# Mutating a minibinder against a putative zinc-binding protein

The target is a putative zinc-binding protein from Pseudodesulfovibrio.

Target sequence: MAGDPKFAKLIFSCSGCADVGEIADQTARRLTRDGVGRMFCLASMAAGIEKKIKIAQDADKVLVMDGCPLDCASKTLAAADIPWTARLRMTDQGFDKGESPATPERIDLAADIARKAFES

Starting binder sequence: SLSEEARELRRLWEEVVRRLGHVEPPHLRIFERLARKMENGEMTVRDVRVLRKLFRVIFMQHGASLKELEKEIERVLDRIMRRVEEREKRAAQ

Co-folded model of the target and the binder:
């Protein structure tokens, strides 16, 4: 049985501490506003909130976006046994850590990349 | 109990990995963790759902080229689900 339709397409981002993490976070929020998917709470996965973990496990599609190679969001999902259909790391998309303030232009670019990855 | 099913699923998993050439390490770790639960008699209905989801996302990423392997995996997962559901019913009595 498929999960709840409003949670069919979930998006997770890292916490946004570094500039490239902020790009990931803001991109997730942009995709949510655009109706591409619903940003879901990464912290609840790390905290072991069973109800929310089950929702994530039952989602049709999951996009996870990390800022840098530490891959904190990806590692958090994997530790909770949540597979993903698409994964991006902002530093693999031409955004250098420490040199990539989360400007509207960068978020526009990252959102386009993420939308294409999620829809493929 | 589920040892035979676990061996069959590991063989099928190995074939998936071989045909794809690469599976993301975190997804490899999810499979290994769940396969160990199966071998240790700790598999739950939720765990089987996660296994089914793991294969689904992998097949989604790689298209129809693995269609026959996907069918074989679904048959094994259906058997595992039935065995786990029965075990949970007995445990609840």
């Amino acid at each position: 049985m498929a999960g709840d339709p409003k949670f069919a397409k979930l998006i997770f981002s890292c916490s946004g501490c570094a500039d490239v993490g902020e790009i990931a976070d803001q991109t997730a929020r942009r995709l949510t506003r655009d109706g591409v998917g619903r940003m879901f709470c990464l912290a609840s996965m790390a905290a072991g909130i069973e109800k929310k973990i089950k929702i994530a496990q039952d989602a049709d599609k999951v996009l996870v976006m990390d800022g840098c190679p530490l891959d904190c969001a990806s590692k958090t999902l994997a530790a909770a046994d949540i597979p993903w259909t698409a994964r991006l790391r902002m530093t693999d998309q031409g955004f250098d850590k420490g040199e990539s303030p989360a400007t509207p232009e960068r978020i526009d670019l990252a959102a386009d990349i993420a939308r294409k990855a999620f829809e493929s | 109990s589920l040892s035979e099913e676990a061996r069959e699923l590991r063989r099928l998993w190995e074939e998936v990995v071989r045909r794809l050439g690469h599976v993301e390490p975190p997804h490899l770790r999810i499979f290994e963790r769940l396969a160990r639960k199966m071998e240790n008699g700790e598999m739950t209905v939720r765990d089987v759902r996660v296994l089914r989801k793991l294969f689904r996302v992998i097949f989604m990423q790689h298209g129809a080229s693995l269609k026959e392997l996907e069918k074989e995996i679904e048959r094994v997962l259906d058997r595992i689900m039935r065995r786990v559901e029965e075990r949970e019913k007995r445990a609840a009595q």

All structures and effects on binding here are computed predictions, not measurements.

## Mutant 1: arginine in place of His27, tryptophan in place of Arg33

Do these two binder mutations favour binding or disfavour it?

Prediction: They strongly disfavour it relative to the starting design, which remains the running best. Binder His27 rests against target Pro83 and Trp84 and hydrogen-bonds to the Trp84 backbone. Binder Arg33 bonds to the backbone of target Ala78 and forms a salt bridge with target Asp81. The mutant cannot be placed reliably on the target, and neither mutation can be blamed alone.

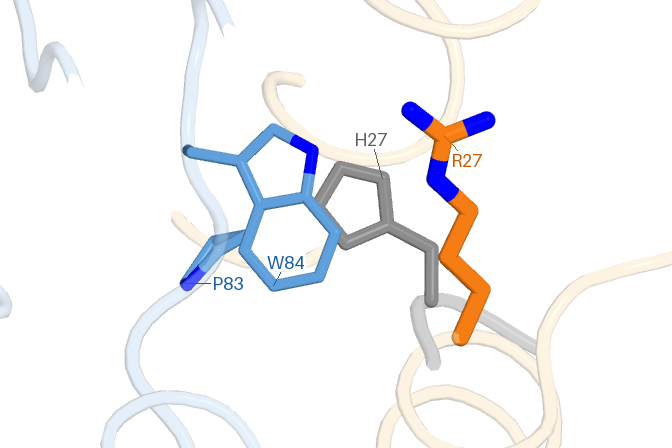
Arginine in place of His27 near target Pro83 and Trp84, with the old side chain gray, the new one orange and target residues blue. Throughout, dashed lines are the polar contacts of just the one model drawn; the text counts only contacts that most of the models share.

## Mutant 2: valine in place of Ile30, arginine in place of Lys53

After these mutations, does binding go down?

Prediction: Yes, a long way. Binder Ile30 lies against target Ala78, Asp81 and Pro83, while binder Lys53 touches that proline and hydrogen-bonds to the target backbone at Gln57 and Ala59. Both mutations preserve chemical class, yet no dependable bound arrangement emerges, suggesting that size or shape matters at one or both positions.

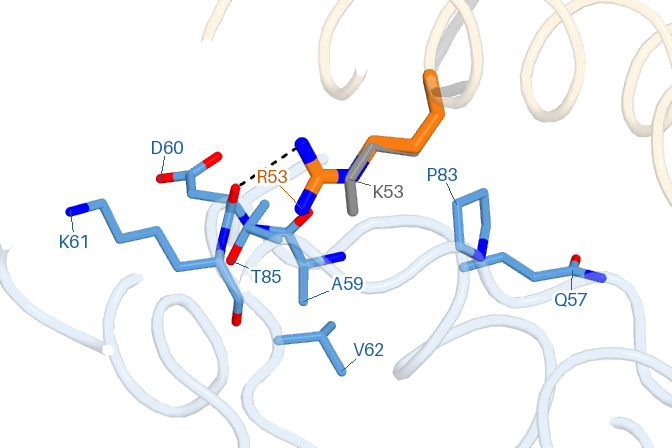
Arginine in place of Lys53, near target Gln57, Ala59 and Pro83.

## Mutant 3: glycine in place of Val50, asparagine in place of Gln61

What is the call on this pair: keep, cut or indifferent?

Prediction: Cut; binding worsens. Binder Val50 sits against target Gln57 and Asp81, which glycine only grazes. Binder Gln61 hydrogen-bonds to the backbone of target Thr85, which the shorter asparagine hardly reaches. Binder Arg46 and Arg49 also lose their salt bridges to target Asp58, and new contacts from binder Leu34 and Arg46 apparently fail to compensate.

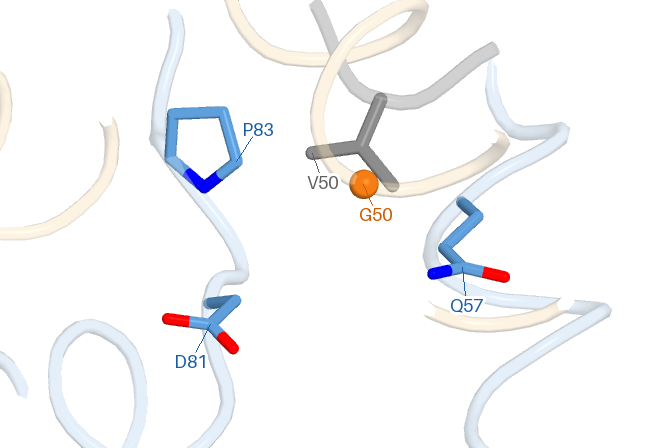
Glycine in place of Val50, with target Gln57, Asp81 and Pro83.

## Mutant 4: tyrosine in place of Glu24, glutamate in place of Arg46

Would these mutations hurt how the binder sticks to the target?

Prediction: Yes, they are expected to hurt badly. Binder Glu24 touches and hydrogen-bonds to target Trp84 and pairs with target Arg87. Binder Arg46 leans on target Lys54 and pairs with target Asp58. Removing one charge and reversing the other plausibly breaks both salt bridges, though the mutant's placement is too uncertain to show this.

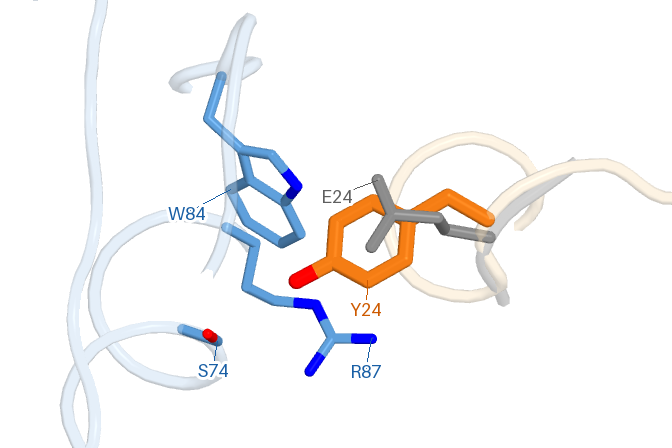
Tyrosine in place of Glu24, overlaid on the earlier design's pose near target Ser74, Trp84 and Arg87.

## Mutant 5: threonine in place of Val57

Does this mutant hold on to the target more tightly?

Prediction: Seemingly not; its grip loosens. On the binder's third helix, threonine meets target Pro83, Trp84 and Thr85 just as valine does. Binder Gln61 gains contacts, while binder Ile30 loses target Pro83. Since threonine and valine are similar in shape, the cost may come from putting a hydroxyl into a largely nonpolar contact.

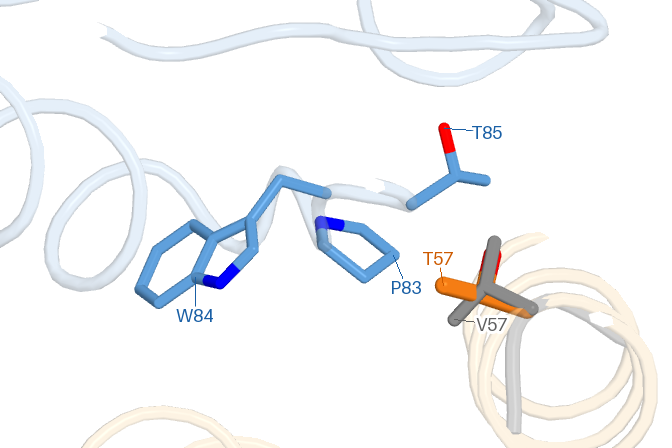
Threonine in place of Val57, beside target Pro83, Trp84 and Thr85.

## Mutant 6: tyrosine in place of both Pro26 and Lys53

Do the two tyrosines favour binding or disfavour it?

Prediction: They disfavour it heavily. In the running best, binder Pro26 touches target Trp84, and binder Lys53 donates hydrogen bonds to the target backbone. Bulky rings may fit poorly, or the lysine's amine may be missed; without a credible modelled complex, the cause stays open.

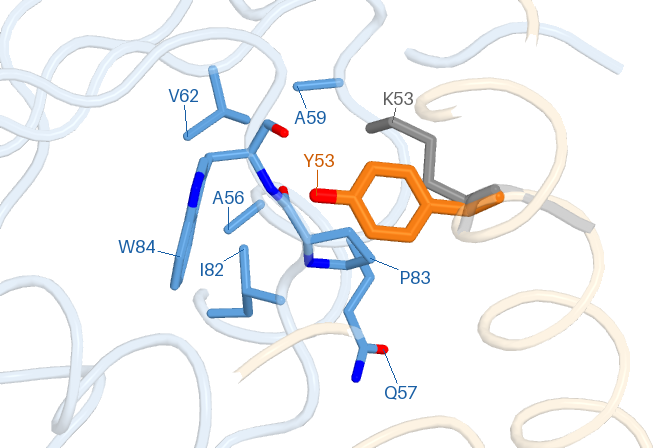
Tyrosine in place of Lys53, overlaid on the earlier design's pose near target Gln57, Ala59 and Pro83.

## Mutant 7: asparagine in place of Arg33

Is this mutation one to keep, cut or treat with indifference?

Prediction: Cut; binding worsens sharply. From the binder's second helix, arginine reaches both the backbone of target Ala78 and the charge of target Asp81. Asparagine offers only a hydrogen bond to that aspartate, so lost reach and charge are likely causes. Binder Arg29 picks up target Ala79, but binder Arg49 loses its bridge to target Asp58.

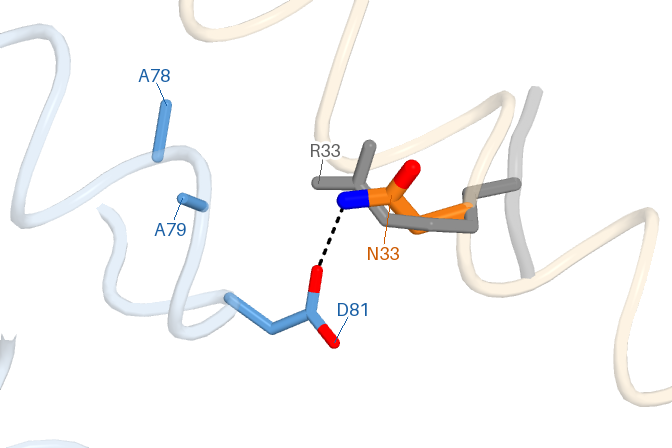
Asparagine in place of Arg33, near target Ala78, Ala79 and Asp81.

## Mutant 8: valine in place of His27

Would valine here hurt the binder's hold?

Prediction: Yes, it should weaken it. Valine still touches target Trp84 but gives up target Pro83, and its side chain cannot make histidine's hydrogen bond to the target backbone, which probably explains part of the loss. Other contacts shift both ways, with binder Ile30 also leaving target Pro83.

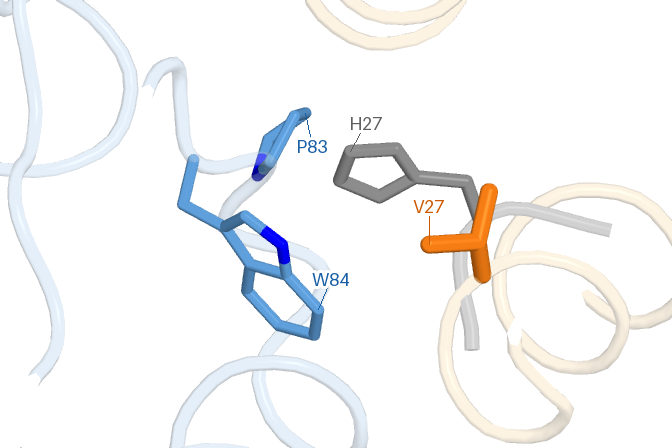
Valine in place of His27, beside target Pro83 and Trp84.

## Mutant 9: methionine in place of both His27 and Arg46

Does this double mutant grip the target more tightly?

Prediction: Seemingly not; its grip loosens greatly. Methionine can reproduce neither histidine's bond to the backbone of target Trp84 nor arginine's salt bridge with target Asp58. That explanation rests on chemistry, since the mutant has no trustworthy bound structure.

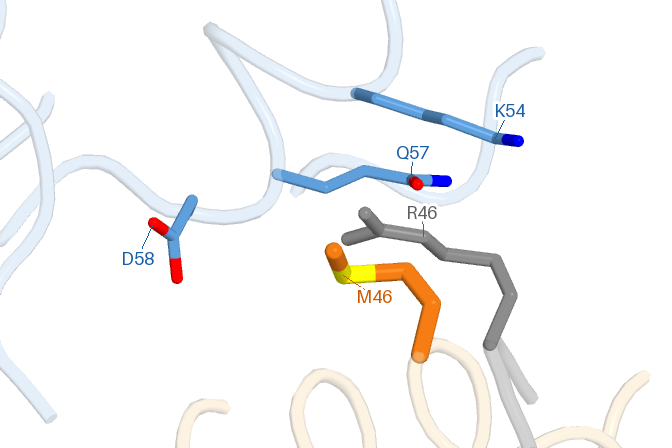
Methionine in place of Arg46, near target Lys54, Gln57 and Asp58.

## Mutant 10: glutamate in place of Ala64

Does glutamate here favour binding or disfavour it?

Prediction: Neither, it seems. In this binder loop, neither side chain makes lasting contact with the target, which may be why the added charge matters little. The starting design is still the running best.

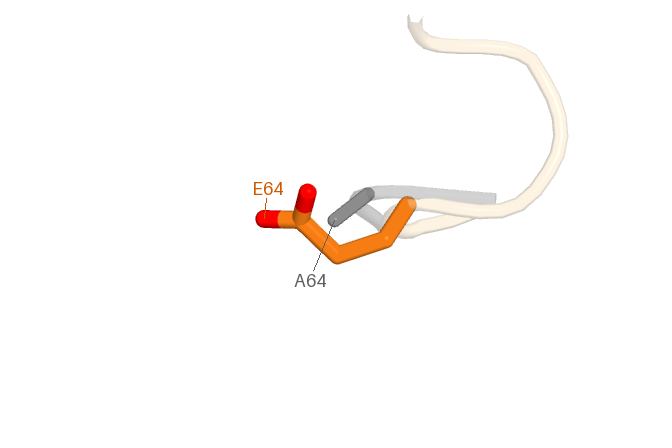
Glutamate in place of Ala64, with no target residue near enough to draw.

## Mutant 11: histidine in place of Arg33, proline in place of Lys53

Does binding drop after these mutations?

Prediction: Yes, steeply. Histidine is shorter than arginine and mostly neutral, a poorer partner for target Asp81. Proline cannot supply lysine's bonds to the target backbone and may distort the binder's third helix. Either could be responsible, and the new contacts cannot be assigned with confidence.

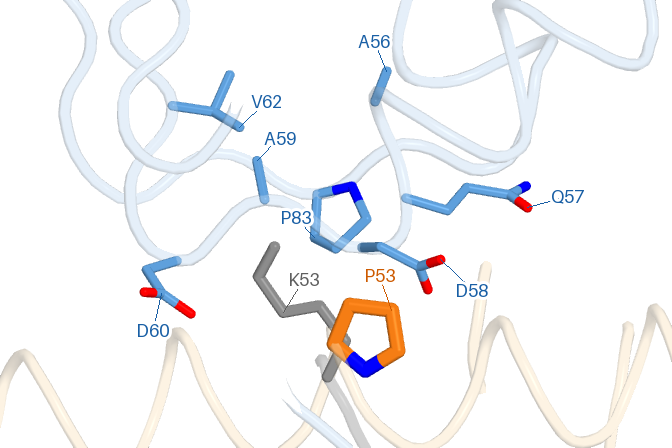
Proline in place of Lys53, near target Gln57, Ala59 and Pro83.

## Mutant 12: leucine in place of Pro26

What is the call on leucine: keep, cut or indifferent?

Prediction: Keep; binding improves. Proline, early in the binder's second helix, touches only target Trp84. Leucine retains that contact and extends to Ser74, Lys75 and Ala78 on a target helix, probably filling space that proline leaves empty. This mutant becomes the running best.

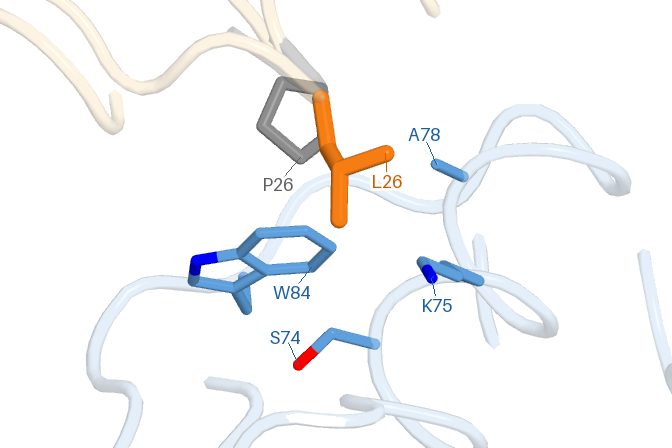
Leucine in place of Pro26, with target Ser74, Lys75, Ala78 and Trp84.

## Mutant 13: arginine in place of Met60

Would arginine here hurt how the binder sticks?

Prediction: No, it likely has no real effect. Binder Met60 rests on target Thr85, whereas arginine forms a salt bridge and a backbone hydrogen bond with target Asp60. The exchange appears roughly even, perhaps because charged groups must shed water to pair. The running best keeps methionine.

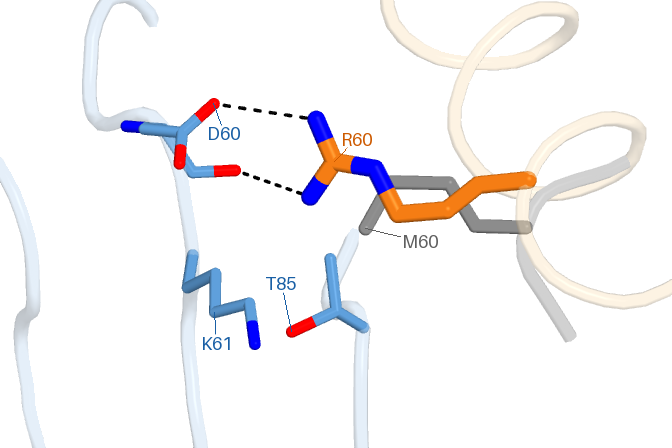
Arginine in place of Met60, near target Asp60, Lys61 and Thr85.

## Mutant 14: methionine in place of Arg46

Does this single mutant hold the target more tightly?

Prediction: Seemingly not; its grip is far looser. Arginine lies along target Lys54 and pairs with target Asp58, while methionine only contacts target Gln57. With nothing else mutated, this suggests that a long nonpolar side chain cannot make up for the salt bridge.

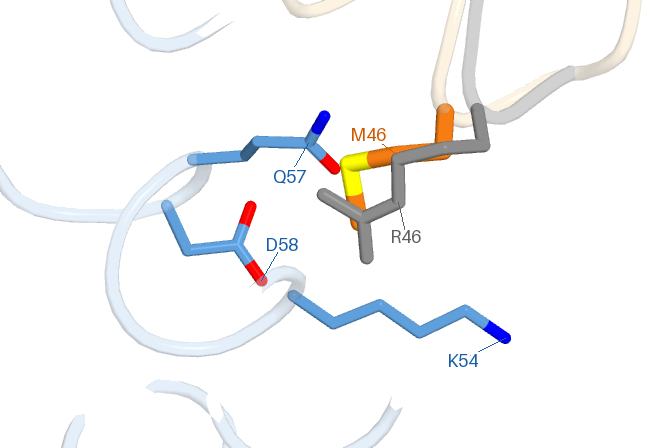
Methionine in place of Arg46, beside target Lys54, Gln57 and Asp58.

## Mutant 15: aspartate in place of Glu24, alanine in place of Met43

Do these loop mutations favour binding or disfavour it?

Prediction: They favour it, and both join Leu26 in the running best. Aspartate keeps the salt bridge to target Arg87 and still touches target Trp84. It drops glutamate's hydrogen bond to that tryptophan, while binder His27 gains one. Binder position 43 has no stable target contact before or after. The shorter acid may let the histidine settle better, but the two mutations' effects cannot be separated.

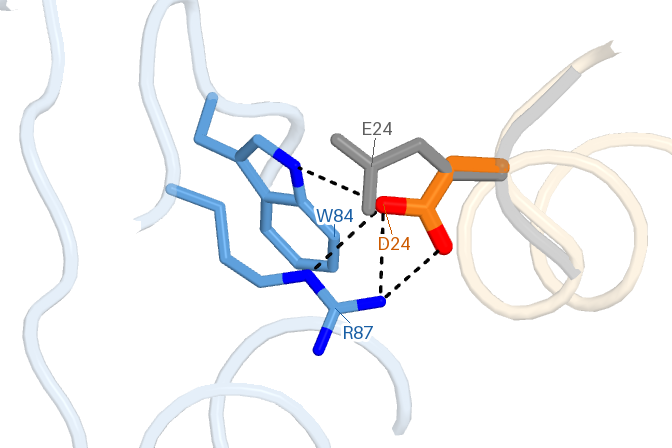
Aspartate in place of Glu24, with target Trp84 and Arg87.

## Mutant 16: glutamate in place of Asp24, aspartate in place of Arg46

With these mutations, does binding go down?

Prediction: Yes, it falls. Glutamate keeps contact with target Trp84 and Arg87, but binder His27 loses its added hydrogen bond. Binder Asp46 pairs with target Lys54 instead of target Asp58, which may partly offset the missing arginine. Binder Val50 and Lys53 also lose touch with target Pro83. Either mutation could contribute, and neither is kept.

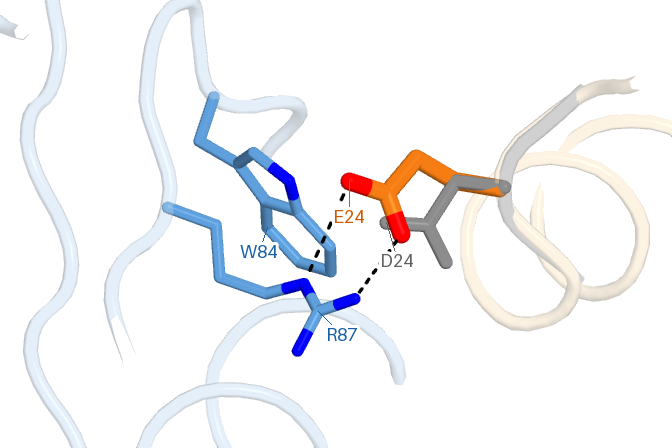
Glutamate in place of Asp24, with target Trp84 and Arg87.

## Mutant 17: proline in place of Leu26

Keep, cut or indifferent: where does this reversion fall?

Prediction: Cut; binding worsens. Proline retains target Trp84 but surrenders target Ser74, Lys75 and Ala78, and binder His27 loses its added bond to the tryptophan. This supports the inference that leucine helps by covering more of the target.

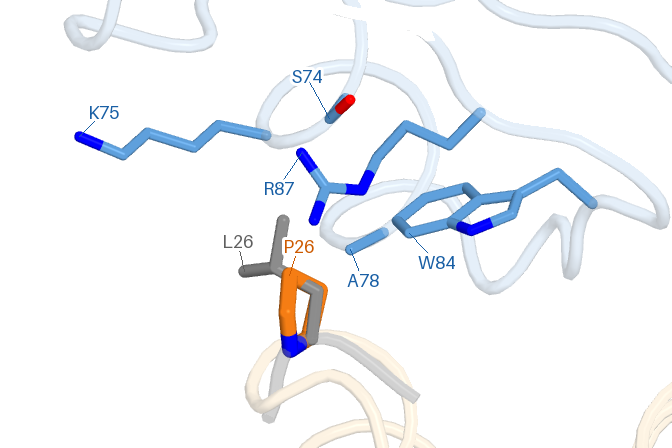
Proline in place of Leu26, near target Ser74, Lys75, Ala78 and Trp84.

## Mutant 18: methionine in place of Ile30, threonine in place of Arg46

Would this pair hurt the binder's attachment?

Prediction: Yes, severely. Methionine keeps isoleucine's contacts with target Ala78 and Asp81 and adds target Pro83, but threonine merely brushes target Gln57. Both salt bridges to target Asp58 vanish, binder Arg49 ends up near the like-charged target Lys54, and binder His27 loses contacts. Given mutant 14, the missing arginine is the likelier cause, though methionine may contribute.

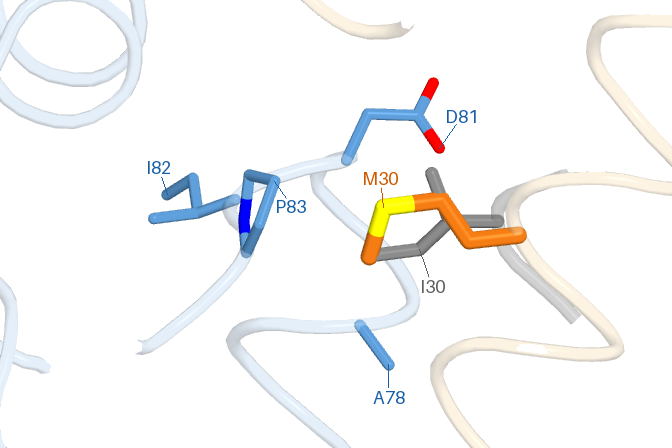
Methionine in place of Ile30, near target Ala78, Asp81 and Pro83.

## Mutant 19: glutamate in place of Arg29, leucine in place of Phe59

Does this mutant hold on more tightly?

Prediction: Seemingly yes, and it becomes the running best. Neither binder position touches the target consistently before or after, and binder Asp24 loses its contact with target Trp84. The contacts do not explain the gain.

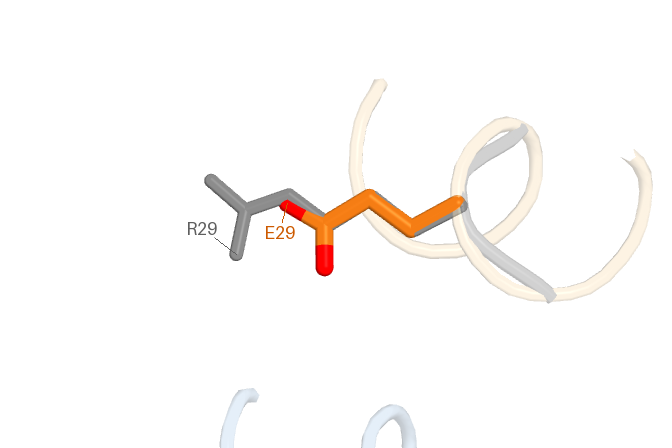
Glutamate in place of Arg29, with no target residue near enough to draw.

## The overall best design

Mutant 19 is the overall best, predicted to bind far better than the start. It carries aspartate in place of Glu24, leucine in place of Pro26, glutamate in place of Arg29, alanine in place of Met43 and leucine in place of Phe59.

Final binder sequence: SLSEEARELRRLWEEVVRRLGHVDPLHLEIFERLARKMENGEATVRDVRVLRKLFRVILMQHGASLKELEKEIERVLDRIMRRVEEREKRAAQ

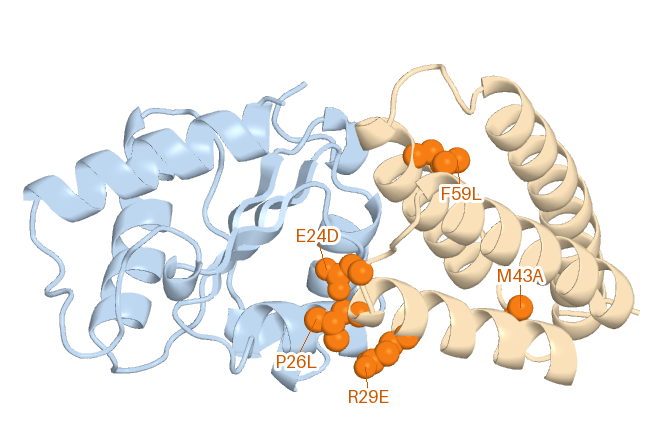
The final complex, with the target pale blue, the binder pale orange and side chains that differ from the start as orange spheres.

## What this target wants from a binder

The predictions favour nonpolar cover over the target loop from Asp81 to Thr85 and the helix beside it, supplied by binder Leu26, Ile30, Val50, Leu54 and Val57. Single mutations support leucine over proline at position 26 and valine over threonine at 57.

They also favour side chains that hydrogen-bond to the target's backbone: binder His27 to target Trp84, binder Arg33 to target Ala78, binder Lys53 to target Ala59 and binder Gln61 to target Thr85. The last two are mutated only alongside other positions, so their importance is less certain.

Complementary charges complete the modelled interface, with binder Arg33 facing target Asp81, binder Arg46 and Arg49 facing target Asp58, and an acid at binder position 24 facing target Arg87.

The predictions argue most strongly against giving up binder Arg33 or Arg46, and also against losing the hydrogen bonding of binder His27. An added salt bridge brings no assured gain when it replaces an existing contact, as arginine at binder position 60 suggests.